Binder design against a RanBD1 domain-containing protein

The target is a RanBD1 domain-containing protein from Pucciniomycotina, possibly a single domain of it.

Target sequence: MGVVDLFGGAITTTYPSNLTDASDVRQVPDTQEVYLSNDSDLSLILEVLQLVEEEGSGESLEAGIRYHFASLAHDNEALSYSIDSTSQPTTTSPHPLLQGPITLLGTQSISKFNKTASQADQVTVFLALWRIPEKKTDLVLTVNWPNVVFDEEGKASDQSEGVGRAKKAFEEAVKDLKVVDWGLFAV

Starting minibinder: RRRDRDRDRRLSREELERLFRELFGDDDEDDEELAEEFLEVFEDLYEVFGEQGELIVRRVFRGYRRERR

Every structure and every change in binding described here is a computational prediction, not a measurement.

R18Q, in the binder's first helix, leaves computed binding about level with the starting design, which remains the reference, the best design so far. Arg18 only grazes target Asn114, while Gln18 rests against target Phe113. The positive charge appears dispensable here.

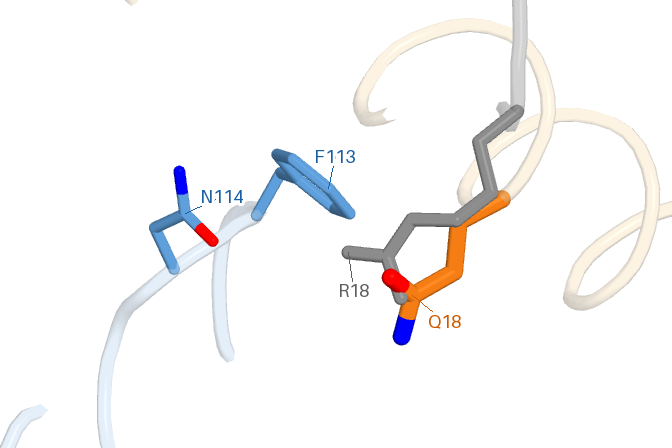
R18Q beside target Phe113 and Asn114, with the old side chain in gray, the new one in orange and target residues in blue. Only one of the repeated predictions is pictured each time, with dashes for its possible hydrogen bonds; the text counts only contacts that most of the models share.

F49I, in the second helix, lowers predicted affinity. Phe49 lies against target Thr20, Val25 and Leu36, whereas the isoleucine design cannot be placed reliably. A shorter, branched side chain probably cannot span this largely nonpolar patch as the ring does.

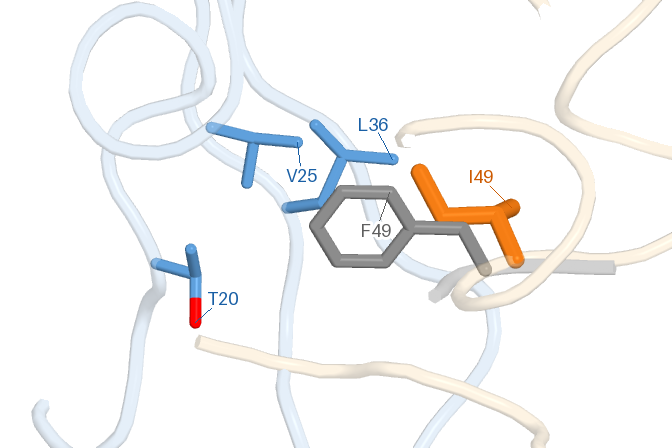
F49I laid onto the reference pose, with target Thr20, Val25 and Leu36.

E54R, in the third helix, scores below the reference. Glu54 contacts target Lys112 and Phe113 and hydrogen bonds to the latter's backbone. With arginine the binding mode is uncertain, though a positive charge beside that lysine is a plausible liability.

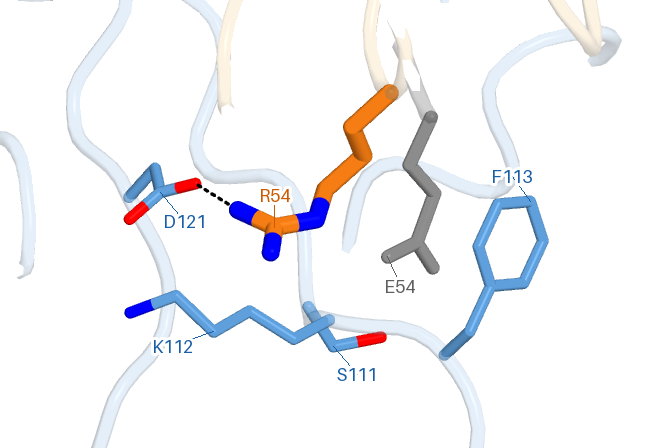
E54R with target Ser111, Lys112, Phe113 and Asp121.

R9V and E51R in the loops, with R66Q in the third helix, leave predicted affinity essentially unchanged. Val9 still touches target Glu152 but cannot form the salt bridge, and Gln66 gives up the bridge to target Asp75. Position 51 trades its pairing with target Lys112 and Lys115 for one with target Asp41. These charge pairs may matter little, or their changes may cancel. None of the replacements is kept.

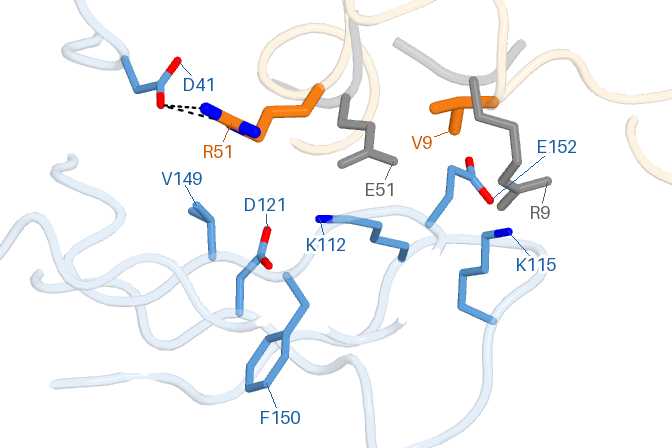
E51R and R9V among target Asp41, Lys112, Lys115, Val149 and Glu152.

E15A, E54K and R66H together give a predicted loss. The original side chains hydrogen bond to target Asn114, hydrogen bond to the backbone of target Phe113 and pair with target Asp75, respectively. No dependable arrangement emerges for the new design. A positive charge at position 54 is again suspect, but its effect is not isolated.

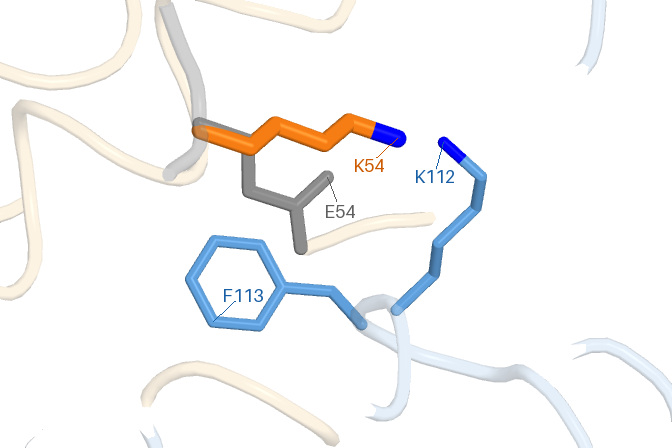
E54K next to target Lys112 and Phe113.

With E54Y, computed binding goes up, and this design becomes the reference. Tyr54 keeps the glutamate's contact with target Lys112 and Phe113, extends to target Ile110 and Ser111, and hydrogen bonds to target Asp121. Binder Leu55 also gains contact with target Val123 and Asn144. A broad ring with a polar tip seems to suit this mixed surface, outweighing the lost salt bridge between binder Glu51 and target Lys112.

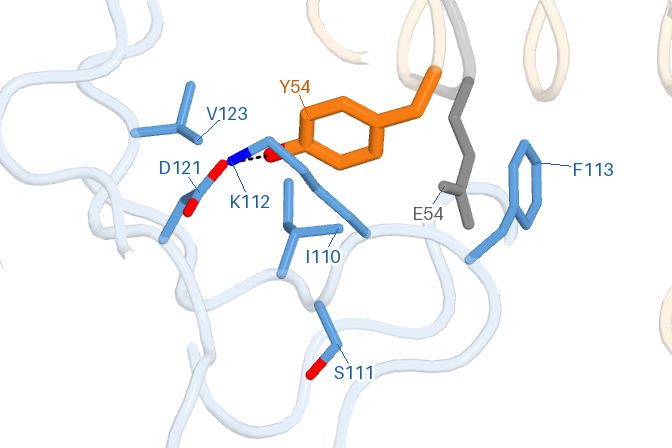
E54Y with target Ile110 through Phe113, Asp121 and Val123.

E37H, R59L and Y64Q are strongly disfavored by the calculation, which finds no trustworthy placement for the design. Glu37 has no stable partner, so the third-helix replacements are the likelier causes. Arg59 pairs with target Glu47 and lies along target Ile45 and Leu72, while Tyr64 covers target Val28 and Pro29. Leucine cannot supply the charge, and glutamine offers less nonpolar surface than a ring.

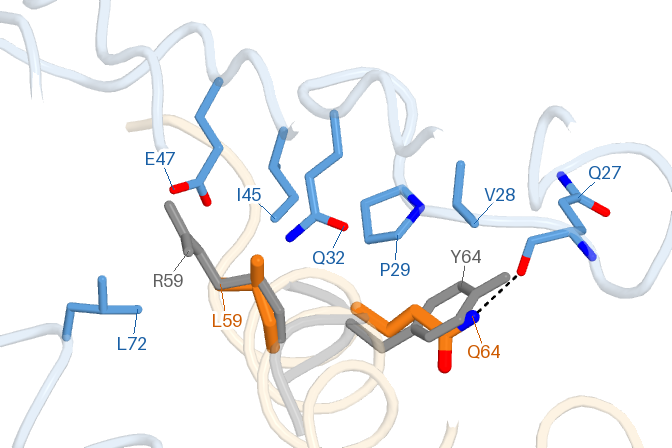
R59L and Y64Q with target Val28, Pro29, Ile45, Glu47 and Leu72.

D8E, L19I and Y64L bring a large predicted gain, and all join Tyr54 in the new reference. Loop residue 8, previously unengaged, makes a backbone hydrogen bond to target Glu152. Ile19 touches target Phe113 as leucine did. Leu64 loses the tyrosine's hydrogen bond to the backbone of target Gln27 but nestles against that residue, Val28 and Pro29. The binder's early loop also engages, with the Arg9 backbone bonding to target Asn114 and Leu11 meeting target Phe113 and Asn114. A better fit at either site could explain the gain, so no single replacement earns the credit.

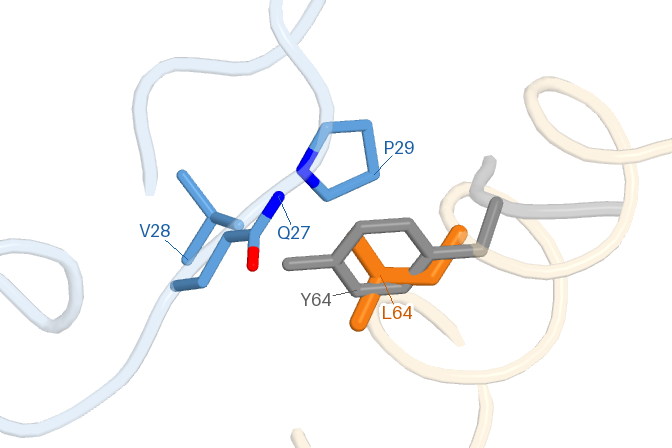
Y64L alongside target Gln27, Val28 and Pro29.

Y54L makes computed binding go down. Leucine still touches target Lys112 and Phe113, but loses target Ile110, Ser111 and Asp121, including the hydrogen bonds. This suggests that tyrosine's reach and hydroxyl matter beyond simple hydrophobicity.

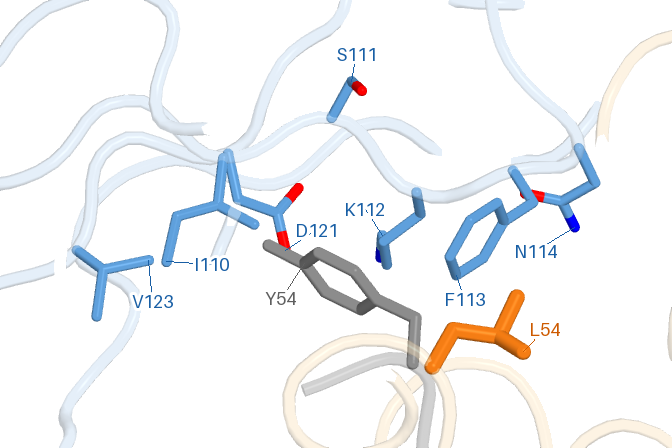
Y54L with target Ile110 through Asn114, Asp121 and Val123.

E8R, R59S and L64F score below the reference. Arg8 loses the backbone bond to target Glu152, and Phe64 contacts target Val28 and Pro29 but no longer Gln27. Ser59 adds a hydrogen bond to target Gln32 while giving up target Leu72 and the salt bridge to target Glu47. The result fits a need for Arg59, although any of the replacements could contribute.

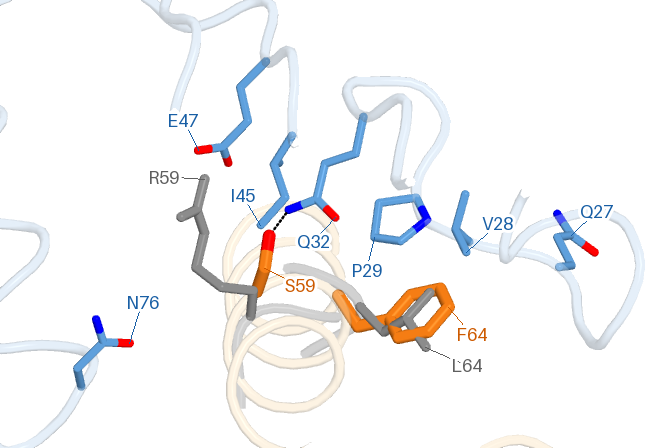
R59S and L64F with target Gln27 through Pro29, Gln32, Ile45 and Glu47.

With V41I, in the second helix, predicted affinity is much lower. Val41 has no persistent contact in the reference, whereas Ile41 reaches target Arg26, which does not explain the loss. Elsewhere, binder Arg9 and Leu11 let go of the target loop bearing Phe113 and Asn114, so the added bulk may act indirectly.

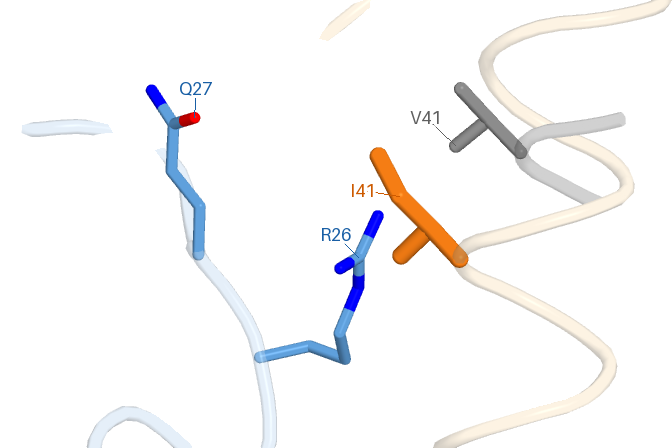
V41I near target Arg26 and Gln27.

L23R, E40D and R58M, one in each helix, produce a large predicted loss. Arg58 hydrogen bonds to the backbones of target Asn76 and Ser111, leans on target Ile110 and Phe113, and pairs with target Glu77. Methionine merely touches that glutamate. Arg23 adds a salt bridge to it where leucine only made contact, apparently without compensating, and position 40 is marginal in either form. Removing Arg58 is the likeliest cause, though it is not tested alone.

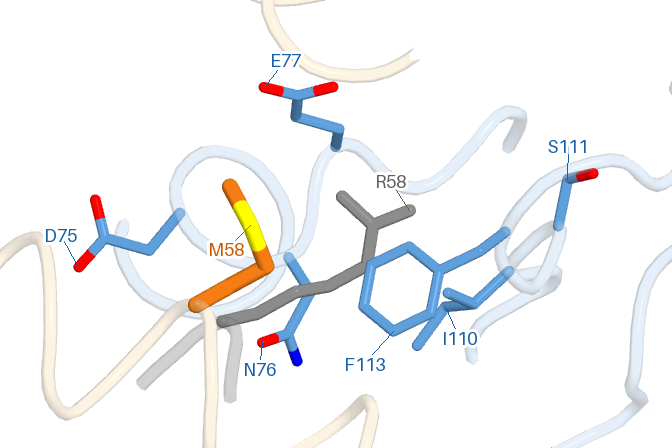
R58M among target Asn76, Glu77, Ile110, Ser111 and Phe113.

I56V, in the third helix, is disfavored by the calculation. Valine touches the same target strand residues, Val34 and Leu36, but the binder shifts and its Arg9 and Leu11 lose their hold on target Asn114. The extra carbon of isoleucine may help set how the helix sits.

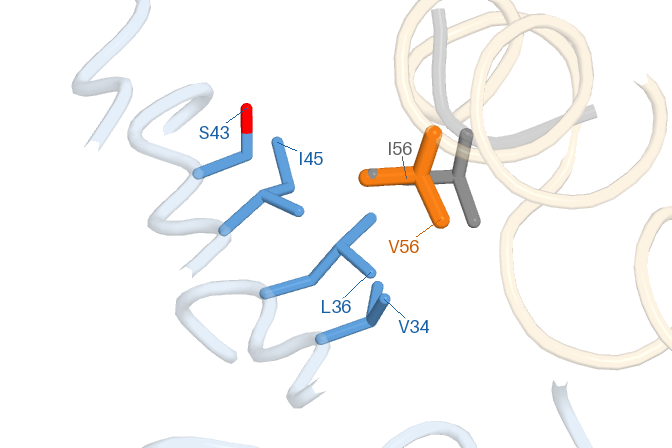
I56V with target Val34, Leu36, Ser43 and Ile45.

I19Y, in the first helix, sends computed binding sharply down. Both side chains contact target Phe113, but binder Tyr46 loses its contact with that ring and binder Arg9 its bond to target Asn114. The larger side chain may disturb the cluster around this target loop.

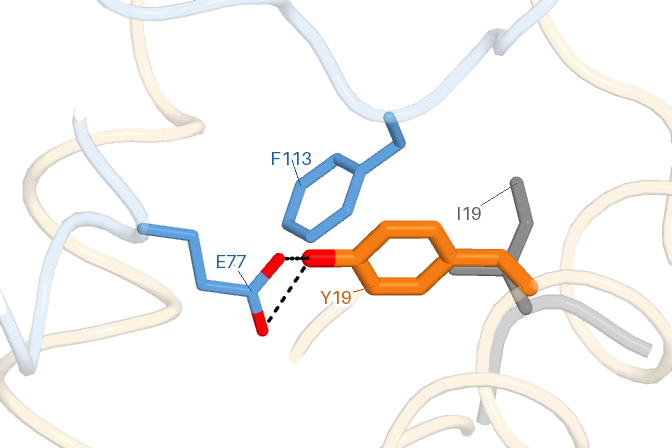
I19Y beside target Glu77 and Phe113.

I56M scores far below the reference. Methionine keeps contact with target Val34 but loses target Leu36. Since both a shorter and a longer, more flexible side chain fare worse, this patch seems to select for isoleucine's particular shape.

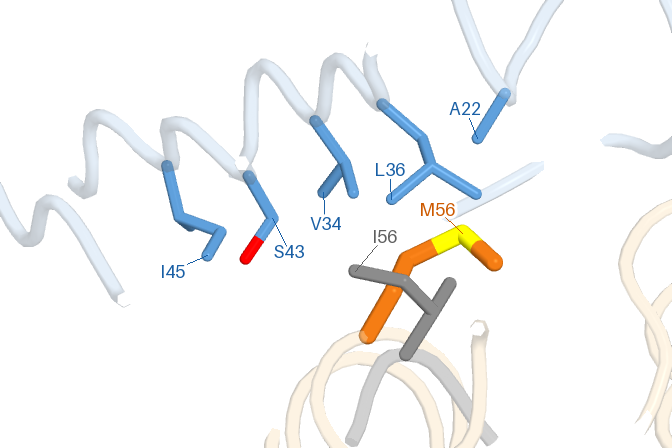
I56M with target Ala22, Val34, Leu36, Ser43 and Ile45.

L45Q, in the second helix, gives much lower predicted affinity. Leu45 lies against target Arg26, and the glutamine design has no well-defined bound position. A polar amide may be a poor partner for the arginine's aliphatic stem, or may unsettle the binder's own helix packing.

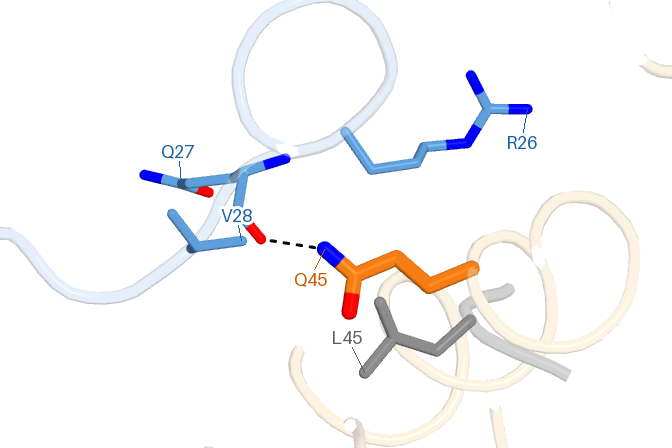
L45Q near target Arg26, Gln27 and Val28.

F38Y, also in the second helix, makes no appreciable difference to computed binding and is not kept. Neither ring has a lasting contact with the target, which probably explains why the added hydroxyl is tolerated.

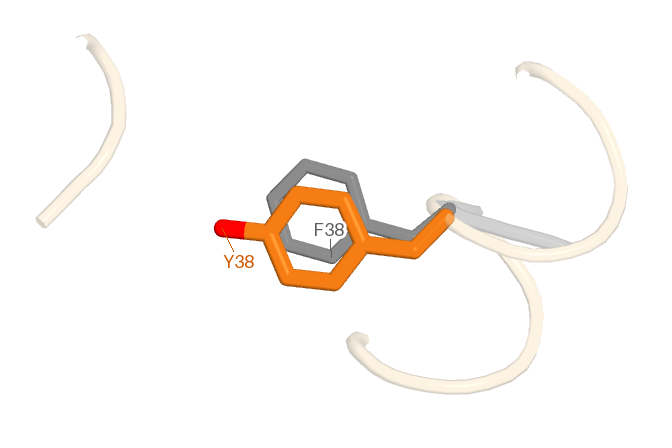
F38Y, with no target residue near enough to be drawn.

The best design overall carries D8E, L19I, E54Y and Y64L. It scores far above the starting design, and its interface is predicted with confidence.

Final sequence: RRRDRDRERRLSREELERIFRELFGDDDEDDEELAEEFLEVFEDLYEVFGEQGYLIVRRVFRGLRRERR

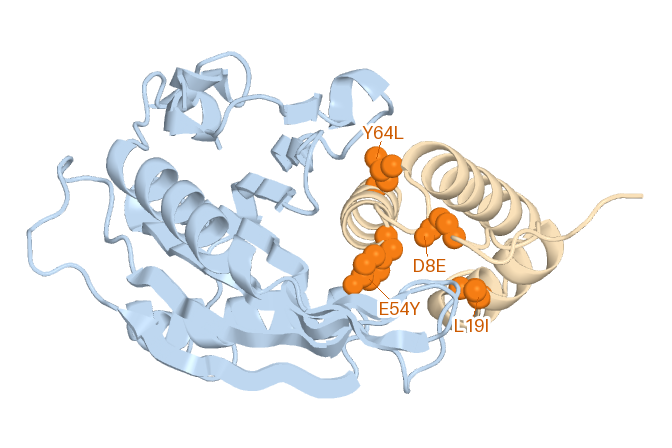
The final complex, with the target in pale blue, the binder in pale orange and side chains that differ from the start as orange spheres.

The predictions favor an interface centered on the binder's third helix. Position 54 does best with tyrosine, lying along target Ile110 through Phe113 and bonding to target Asp121. Position 56 prefers isoleucine against target Val34 and Leu36. On the evidence of combined replacements only, the calculation also favors Arg58 and Arg59, whose long side chains join nonpolar contact to salt bridges with target Glu77 and Glu47, and leucine at 64 over target Gln27 through Pro29.

Around that helix, the favored pattern is closely fitted nonpolar side chains: Phe49 on target Val25 and Leu36, Leu45 on target Arg26, and an aliphatic residue at 19 beside target Phe113. Contact between the binder's early loop and target Asn114 accompanies the best prediction, though it may be a sign of good seating as much as a cause. The changes to avoid are positive charge or leucine at 54, added bulk at 19 or 41, valine or methionine at 56, a polar residue at 45, and loss of the ring at 49.